The target is a bacterial HEPN domain-containing protein, which may be one domain of a longer chain.

Target sequence: MGHHVFPQRPRRRHQNSVTSSEEAQALLAGAKKRLDYARSNHESEMYGPATSLAYYAVFYAAQAVIAHHRQSAKTHRGVQNLFWQLAVEGSDFPPETARIISTLETHRLKVDYTALIEVTKEDAAEAIHQAETFVKEVTAWFQRHRPT

Starting binder, a 63-residue minibinder: MTPEERELFRQMLEQARDEAEELRERIAHLPPEEQEAIIAYRMGNLMLMYAYDLADLRRRQRQ

The two are predicted to dock like this:
């Protein structure tokens, strides 16, 4: 019964390269859609949902960078840690902008924990602004690091 | 349900499982009633995203 499971050798051929680029692009597009959803919810005065959607925009954009490096993370904490390692420590993503991930995750947890407390228009607008800043920087990061 | 819609639904279910698992660990210290409310709220947000993604997918397929 004591199977020692070695990591499967990743497929490094054309399929892996195309899949990671396609996945990264899809994740970044998904992030931008979540910004659109968040702004639409804010316009409809649905501030709790708008704040949640702003966080998911950041989450998807961070995952795009992770997928670009042919990695993945299952949890929100895992995404935050791996993004920092790859984008900040391993590249030129601004640390102050990277901290938006943890800032918005903390806001989401507060909203989750106190979900019965009304999210204000200003809280939602700030979350959207921070998410816009993060997604813009991820977009710029991809432009600086375009694959061939 | 189209193959694309089925895949979107599968991805939503996988995300919901992963998020619920992580969230339960973070809130395990709270009373059970509060845990249930927090999980339900998070699942509701995921369903909202799925509904928007589904509507977007169907709109694109009409083009």
């Amino acid at each position: 019964m004591g199977h020692h499971v070695f990591p499967q050798r990743p497929r490094r051929r054309h399929q892996n390269s195309v899949t990671s680029s396609e996945e990264a692009q899809a994740l970044l597009a998904g992030a931008k859609k979540r910004l659109d959803y968040a702004r639409s919810n804010h316009e409809s005065e649905m501030y709790g949902p708008a704040t949640s959607l702003a966080y998911y925009a950041v989450f998807y954009a961070a995952q795009a960078v992770i997928a670009h490096h042919r990695q993945s993370a299952k949890t929100h904490r895992g995404v935050q840690n791996l993004f920092w390692q790859l984008a900040v420590e391993g590249s030129d993503f601004p640390p102050e902008t990277a901290r938006i991930i943890s800032t918005l995750e903390t806001h989401r947890l507060k909203v989750d924990y106190t979900a019965l407390i009304e999210v204000t228009k200003e809280d939602a607008a700030e979350a959207i602004h921070q998410a816009e800043t993060f997604v813009k920087e991820v977009t710029a990061w991809f432009q600086r690091h375009r694959p061939t | 349900m189209t193959p694309e819609e089925r895949e979107l639904f599968r991805q939503m279910l996988e995300q919901a499982r992963d998020e619920a698992e992580e969230l339960r660990e973070r809130i395990a210290h709270l009373p059970p009633e509060e845990q249930e409310a927090i999980i339900a709220y998070r699942m509701g947000n995921l369903m909202l995203m799925y509904a928007y993604d589904l509507a977007d997918l169907r709109r694109r397929q009409r083009q």

Every structure and every change in binding described here is a computed prediction, not a laboratory measurement.

Can I order L13->A without worrying about losing binding? L13 sits on the binder's helix 1, and in the starting design, our first reference, it makes no steady contact with the target.

Yes, binding is predicted to improve, and A13 is carried forward. The new alanine doesn't touch the target either. Elsewhere, the binder's D18 gains a salt bridge with the target's K74 and Y52 now packs against N41, while Q15 loses its hydrogen bond to Y60. These small trades don't clearly explain the gain; all they show is that a large greasy side chain isn't needed here.

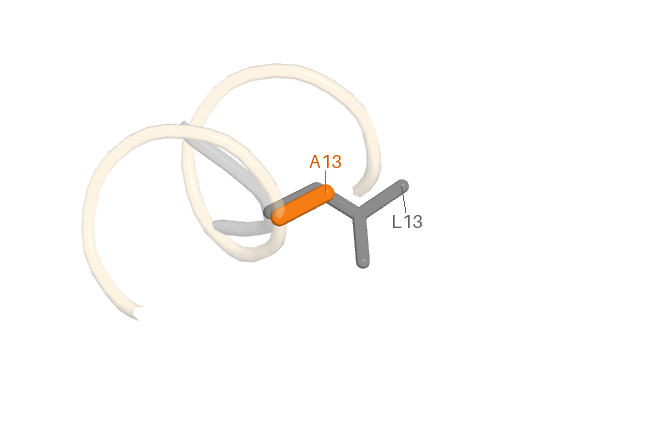
Close-up of L13->A, with the old side chain in gray and the new one in orange; no target residue (these would be blue) is close enough to be drawn. Each close-up shows one of several predicted models, with close polar atoms joined by dashes; only those that persist from model to model count as bonds in the text.

True or false: E22->D/Y52->R makes the binder a weaker binder of the target? In the reference, E22 on helix 1 packs against the target's T75 and H76, and its side chain hydrogen-bonds to the backbone of H76 and R77. Y52 on helix 2 packs against Y37 and N41 and hydrogen-bonds to N41.

True, it is predicted to become much weaker, so the reference stays. D22 loses all of those contacts and is left near the target's E105, a like charge. R52 still packs on Y37 but no longer reaches N41. Aspartate is one carbon shorter than glutamate, which probably costs it the backbone hydrogen bonds, though the two edits can't be separated here.

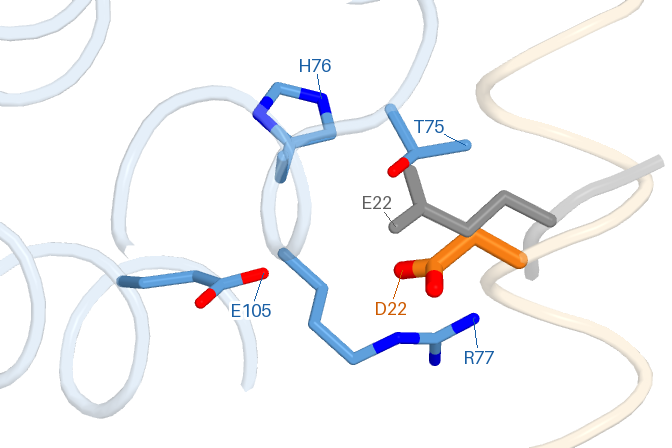
Close-up of E22->D beside the target's T75, H76, R77 and E105.

Is E19->A likely to strengthen binding? E19, on helix 1, is a busy residue: it hydrogen-bonds to the target's Y56 and H76, packs against both, and forms a salt bridge with R108.

No, it probably weakens binding by a wide margin, and the reference keeps its glutamate. The modelling no longer places the binder reliably on the target, so there are no new contacts to read. The likely reason is simple: alanine has neither the charge to pair with R108 nor the polar group to hydrogen-bond with Y56 and H76.

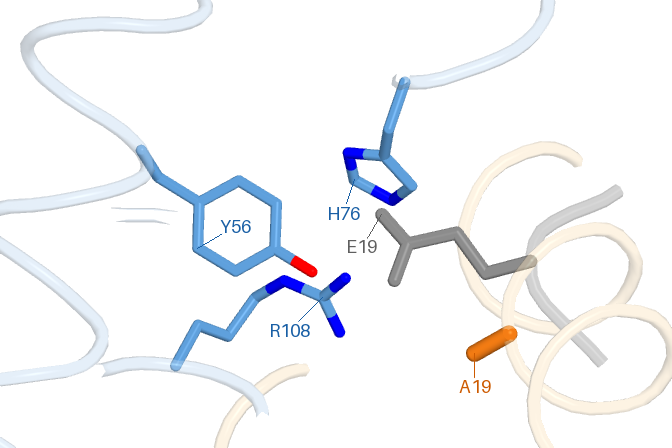
Close-up of E19->A near the target's Y56, H76 and R108.

Describe how the D53->G/D56->E variant binds the target compared with the reference. Both residues lie toward the end of helix 2. D53 forms a salt bridge with the target's R34 and a hydrogen bond to Y37, while D56 forms a salt bridge with K33.

It is predicted to bind far more weakly than the reference, which is kept. Again the model offers no trustworthy placement. Glycine has no side chain to answer R34 or Y37, and it also tends to loosen helices, so D53->G is the more suspicious edit. D56->E keeps its negative charge, but this pair alone can't clear it.

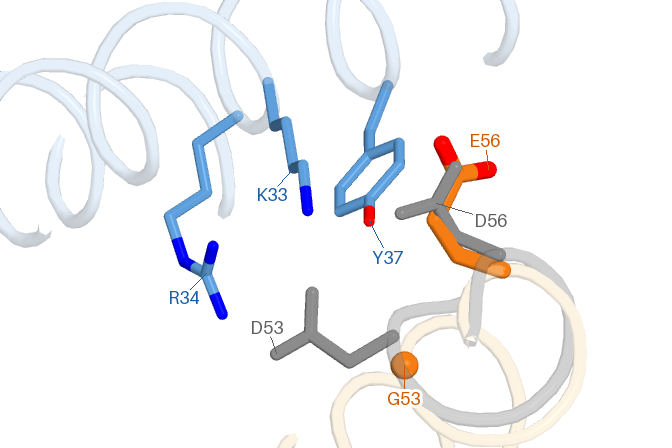
Close-up of D53->G/D56->E laid onto the earlier design's pose, near the target's K33, R34 and Y37.

Is binding to the target enhanced by the D53->L variant? This time D53 changes alone, putting its salt bridge with R34 and its hydrogen bond to Y37 at stake.

No, it is diminished, and the predicted loss is large. The reference is unchanged. The variant has no dependable modelled pose. Leucine fills space but is neither charged nor polar, so it probably leaves the target's R34 without a partner. Because this is a single edit, the predicted loss belongs to position 53.

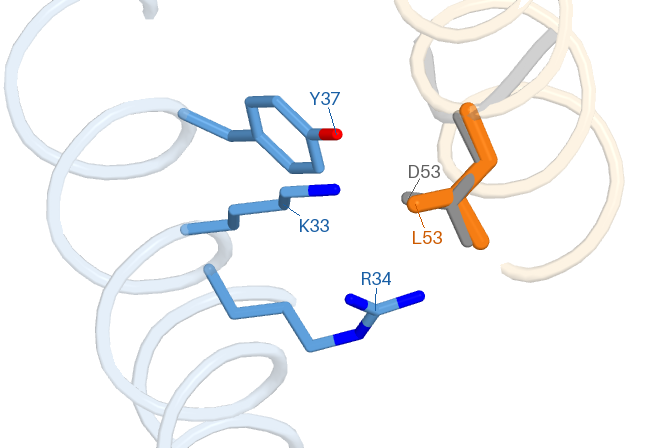
Close-up of D53->L laid onto the earlier design's pose, near the target's K33, R34 and Y37.

Can I order Y41->F/Y52->L without worrying about losing binding? Y41 and Y52 are both on helix 2. Y41 packs against the target's D112; Y52 packs against Y37 and N41 and hydrogen-bonds to N41.

No, binding likely drops sharply, and neither edit is kept. F41 still packs on D112 and adds V111, so its contacts look intact. L52 keeps only Y37, and the binder's D18 loses its salt bridge with K74. Leucine can't hydrogen-bond through its side chain, which fits the lost link to N41, but the pair doesn't prove that Y52 is the cause.

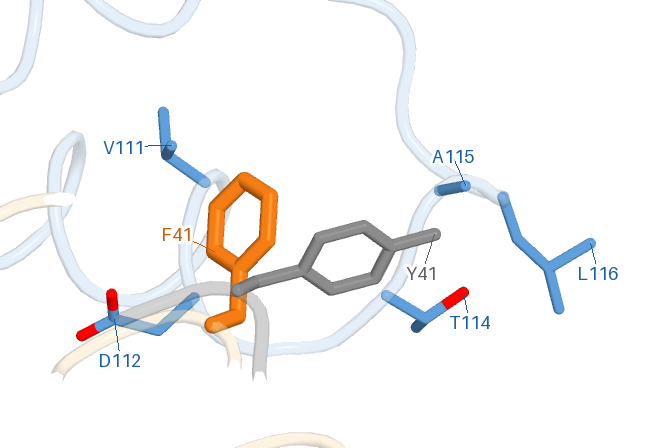
Close-up of Y41->F, with the target's V111, D112, T114, A115 and L116 drawn.

True or false: E22->Q makes the binder a weaker binder of the target? Glutamine is about as long as glutamate but carries no charge. The original E22 packs on T75 and H76 and hydrogen-bonds to the backbone of H76 and R77.

True, and the predicted weakening is large, so E22 remains. Q22 packs only on T75, and both backbone hydrogen bonds are gone. The binder's L23 picks up D112, but Y41 loses D112 and Y52 loses its packing on N41. With length nearly unchanged, the missing negative charge is the likeliest culprit.

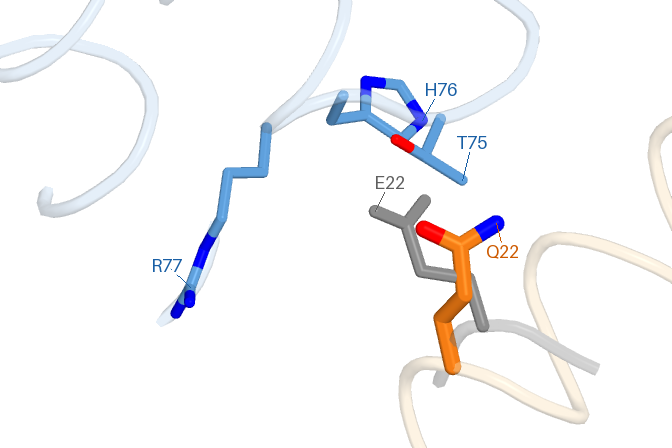
Close-up of E22->Q near the target's T75, H76 and R77.

Is A13->D/R26->E likely to strengthen binding? Position 13 still has no steady target contact. R26, further along helix 1, forms a salt bridge with the target's E105 but also sits close to R108, another positive charge.

Yes, likely, and both edits join the reference. D13 touches nothing on the target, and E26 now sits near E105, a like charge, while D18 loses its salt bridge with K74. On these contacts alone one might expect a loss, so they don't explain the predicted gain. Nor can it be assigned to one edit or the other.

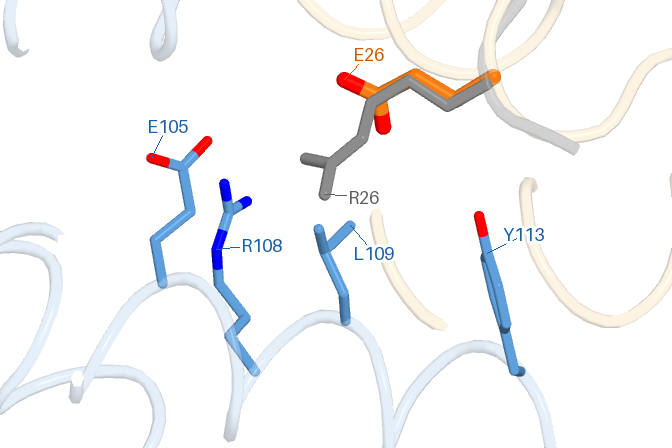
Close-up of R26->E near the target's E105, R108, L109 and Y113.

Describe how the M49->L variant binds the target compared with the reference. M49 is in the middle of helix 2, where it packs against four target residues: R34, L53, Y56 and Y60.

It is predicted to bind much more weakly, and the methionine stays. L49 keeps R34 and Y56 but loses L53 and Y60. Nearby, the binder's L46 lets go of Y56 and Y52 loses its packing on N41. Both side chains are greasy, so the difference is probably one of shape: methionine is long and flexible, leucine shorter and branched.

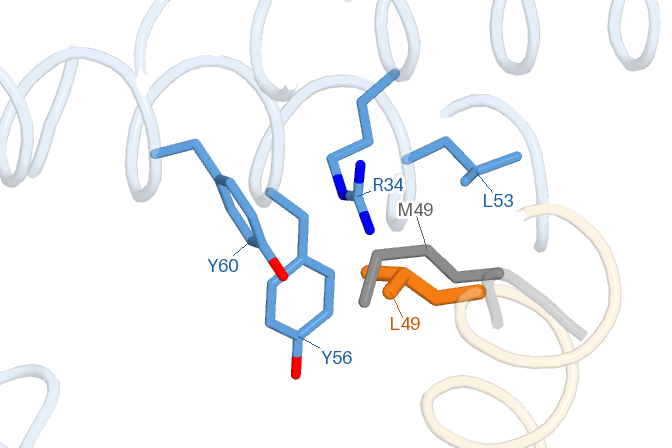
Close-up of M49->L among the target's R34, L53, Y56 and Y60.

Is binding to the target enhanced by the E22->R/I27->E variant? E22 brings its packing on T75 and H76 and its hydrogen bonds to the backbone of H76 and R77. I27, also on helix 1, packs on the target's Y113.

No, it is strongly diminished by prediction, and the reference stands. No reliable pose comes out of the modelling. R22 reverses the charge at a spot where merely removing it was already costly, and E27 swaps a greasy side chain for a charged one against an aromatic ring. Either could hurt; the variant doesn't say how much each does.

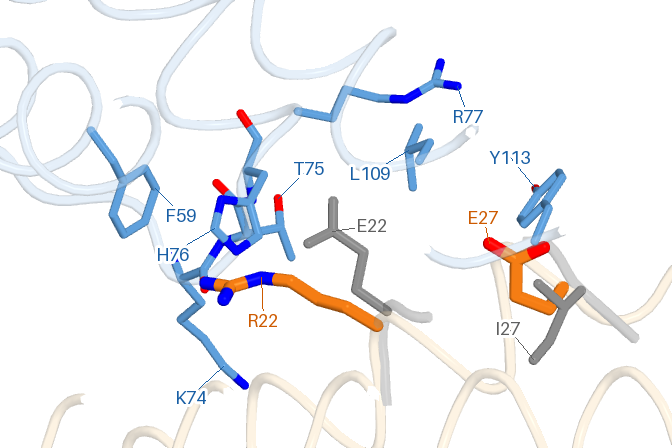
Close-up of E22->R/I27->E laid onto the earlier design's pose, with the target's F59, K74, T75, H76, R77, L109 and Y113 drawn.

Can I order E22->N/R42->A without worrying about losing binding? E22 has the same contacts as before. R42, on helix 2, is a mixed case: it packs on the target's R108 despite their like charges, and forms a salt bridge with D112.

No, binding likely falls a long way, and the edits are dropped. N22 keeps only its packing on T75, and A42 has no steady target contact. The binder's E19 also loses its salt bridge with R108, and I38 its packing on D112. Asparagine is both shorter than glutamate and uncharged, which probably accounts for the lost backbone hydrogen bonds; the share due to R42->A is unknown.

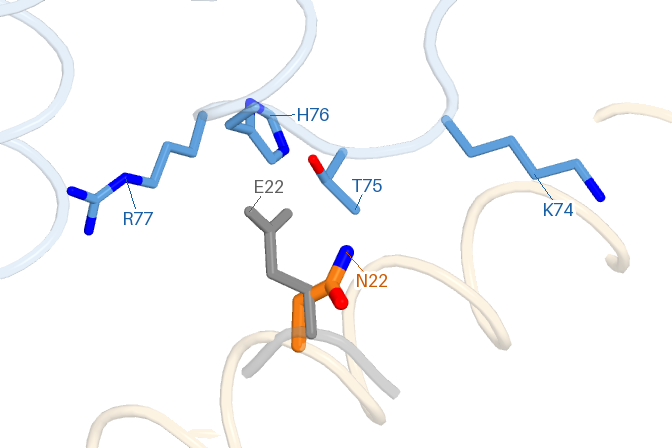
Close-up of E22->N near the target's K74, T75, H76 and R77.

True or false: M49->V/Y52->F makes the binder a weaker binder of the target? M49 packs on R34, L53, Y56 and Y60. Y52 packs on Y37, N41 and L53 and hydrogen-bonds to N41.

True, it is predicted to become much weaker, and the reference holds. V49 keeps three of its four neighbors, losing Y60. F52 keeps all its packing, and its backbone now hydrogen-bonds to Y37, but the link to N41 is gone. Valine is smaller than methionine and phenylalanine lacks tyrosine's hydroxyl, so either loss may contribute.

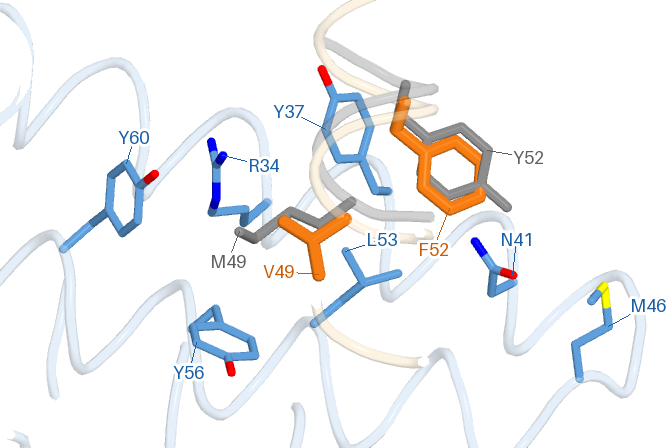
Close-up of M49->V/Y52->F, with the target's R34, Y37, N41, M46, L53, Y56 and Y60 drawn.

Is E22->R/R60->Q likely to strengthen binding? E22 is again giving up its contacts with T75, H76 and R77. R60, near the end of helix 2, sits close to the target's K33, a like charge that Q60 would remove.

No, it probably weakens binding greatly, and nothing is carried forward. The model can't settle on a pose. Easing the repulsion near K33 evidently doesn't rescue the variant, and the reversed charge at position 22 is the likelier problem, though R60->Q is never seen alone.

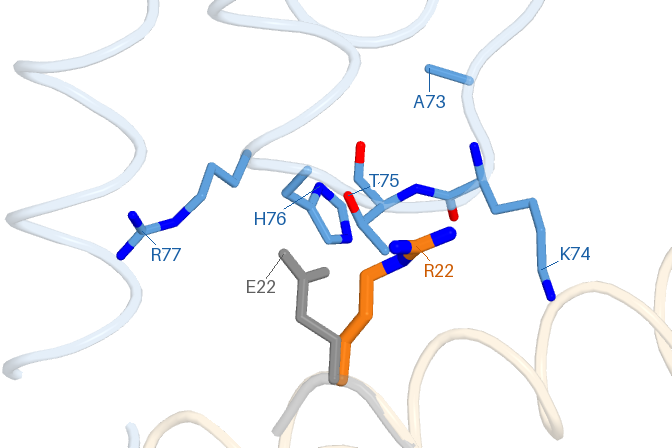
Close-up of E22->R laid onto the earlier design's pose, near the target's A73, K74, T75, H76 and R77.

Describe how the D53->E variant binds the target compared with the reference. The charge stays and the side chain grows by one carbon. D53 has its salt bridge with R34 and hydrogen-bonds to Y37 through both its side chain and its backbone.

It is predicted to bind more weakly, a plain loss rather than a large one, and D53 stays. E53 forms salt bridges with both K33 and R34, packs on R34 and still hydrogen-bonds to Y37. Meanwhile the binder's D56 trades its salt bridge with K33 for contacts with Y37. The list looks no poorer than before, so it doesn't explain the loss; perhaps the longer side chain simply fits less well.

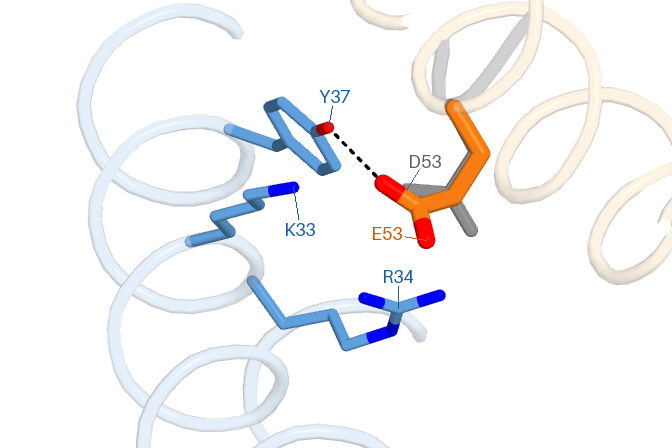
Close-up of D53->E near the target's K33, R34 and Y37.

Is binding to the target enhanced by the R42->N/A55->R variant? R42 packs on R108 with its like charge close by, and holds a salt bridge with D112. A55, on helix 2, has no steady target contact.

Yes, enhanced, by prediction, and both edits enter the reference. N42 still packs on R108 and now hydrogen-bonds to its backbone, while R55 only skims Y37. The whole pose shifts a little: E26 gains a salt bridge with R108 as E19 loses its own, D56 gains a hydrogen bond to Y37, I38 loses Y113 and Y41 loses D112. Taking a positive charge away from R108 probably helps, but the two edits arrive together.

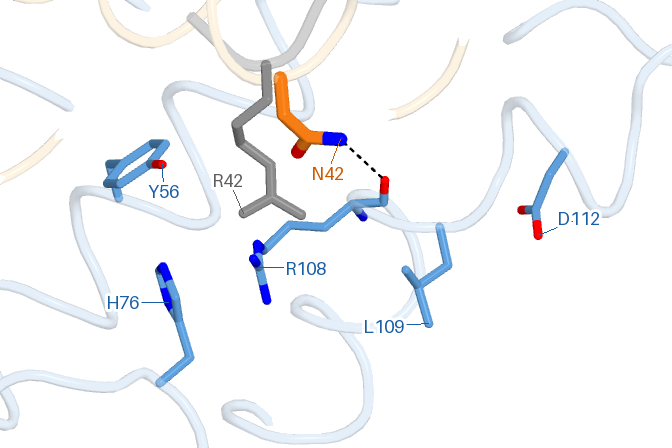
Close-up of R42->N near the target's Y56, H76, R108, L109 and D112.

Can I order E19->D/L48->A without worrying about losing binding? E19 now hydrogen-bonds to Y56 and H76 and packs on both. L48, on helix 2, packs on the target's P49.

Yes, binding should hold steady, according to the prediction, though with no gain the reference is left as it is. D19 keeps both hydrogen bonds and its packing on H76, losing only the packing on Y56. A48 no longer touches P49. E26 loses its salt bridge with R108, while E21 gains one with K74 and N42 a hydrogen bond to R108. Aspartate keeps the acid group, which is probably why the shorter side chain is tolerated.

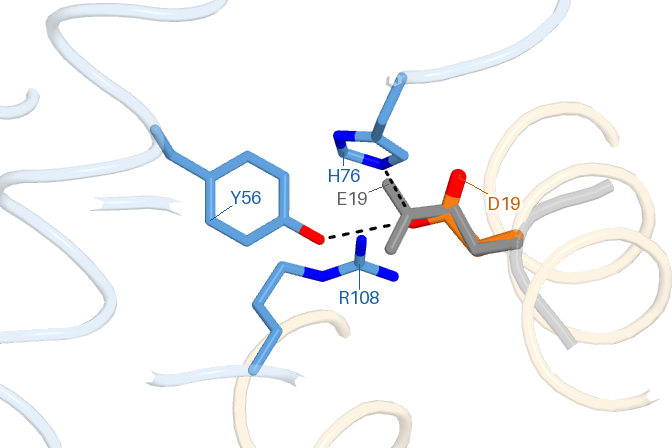
Close-up of E19->D near the target's Y56, H76 and R108.

True or false: D18->T makes the binder a weaker binder of the target? D18, on helix 1, now makes only a marginal contact with K74.

False; its predicted binding barely shifts, and D18 stays in the reference. T18 packs on K74 and T75, N42 gains a hydrogen bond to R108, and E22 is no longer listed close to E105. An aspartate with so little hold on K74 probably has little to lose, so its charge can go cheaply.

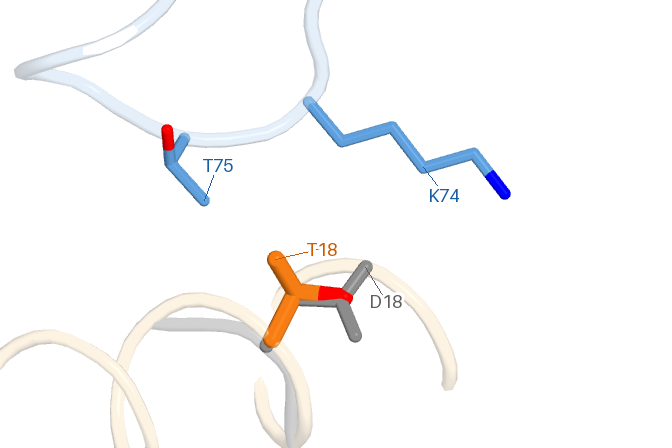
Close-up of D18->T near the target's K74 and T75.

Is L30->F likely to strengthen binding? L30 lies in the loop between the binder's helices and packs on the target's D112.

No, it's probably neutral, and the leucine is retained. F30 has no steady contact with the target, so the bulkier aromatic ring finds nothing extra to hold. The leucine's contact was with a charged residue, a poor match for a greasy side chain, which may be why losing it costs so little.

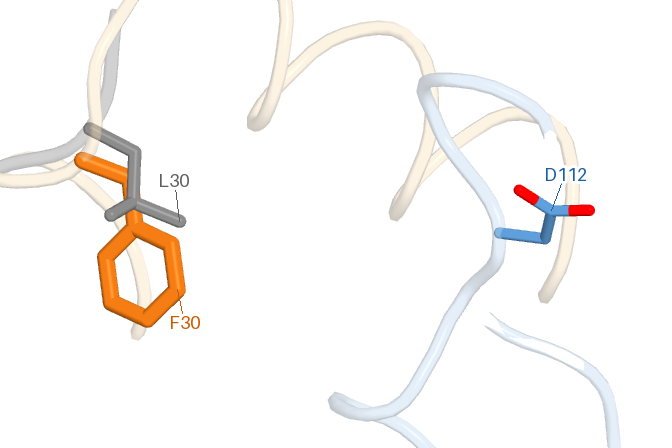
Close-up of L30->F near the target's D112.

Describe how the E22->K/M49->I variant binds the target compared with the reference. E22 packs on T75 and H76 and hydrogen-bonds to the backbone of H76 and R77, with E105 close by. M49 packs on R34, L53, Y56 and Y60.

It is predicted to bind far more weakly, and the reference is unchanged. There is no dependable pose to inspect. Lysine might have suited E105, but it can't replace the negative charge that position 22 seems to need, and isoleucine is a shorter, branched stand-in for methionine. The two effects remain tangled.

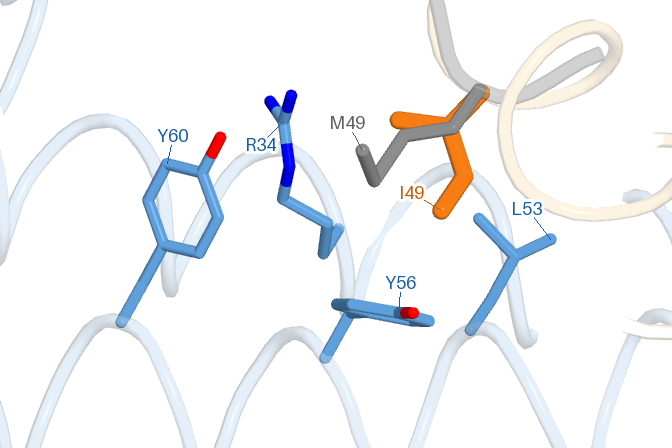
Close-up of M49->I among the target's R34, L53, Y56 and Y60.

The best design overall is therefore the reference that emerged from R42->N/A55->R. It differs from the start by L13->D, R26->E, R42->N and A55->R, and it is predicted to bind far better than the starting design.

Final binder: MTPEERELFRQMDEQARDEAEELREEIAHLPPEEQEAIIAYNMGNLMLMYAYDLRDLRRRQRQ

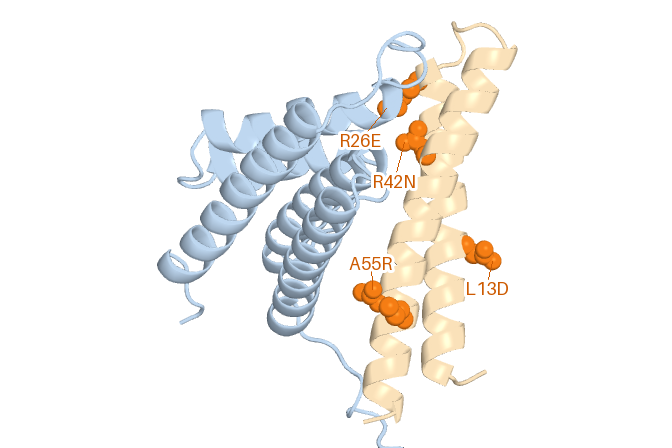
The whole final complex, with the target in pale blue, the binder in pale orange and the side chains that differ from the start shown as orange spheres.

What does this target want from a binder? The predictions favor acids at a few exact places on its largely basic surface. Position 22 should be glutamate: losing the charge alone is costly, and every other replacement tried there, though always alongside a second edit, fares badly too. Position 53 should be aspartate, facing R34 and Y37; glutamate is a lesser substitute and leucine a poor one. Position 19 needs an acid for Y56 and H76, and aspartate seems acceptable there, while alanine does not.

Between these acids, the predictions favor methionine at 49, whose long, flexible side chain fills the space among R34, L53, Y56 and Y60 better than leucine. Tyrosine at 52 looks valuable for its contacts with Y37 and N41, but it was only ever changed together with another residue, so that lesson is tentative. Near R108, asparagine at 42 and glutamate at 26 both appear in variants that improved, which hints that positive charge is best kept away from there.

Positions 13, 18 and 30 look forgiving. The things to avoid are neutral or positive side chains at 22, greasy ones at 53, and the assumption that a similar-looking residue will do the same job.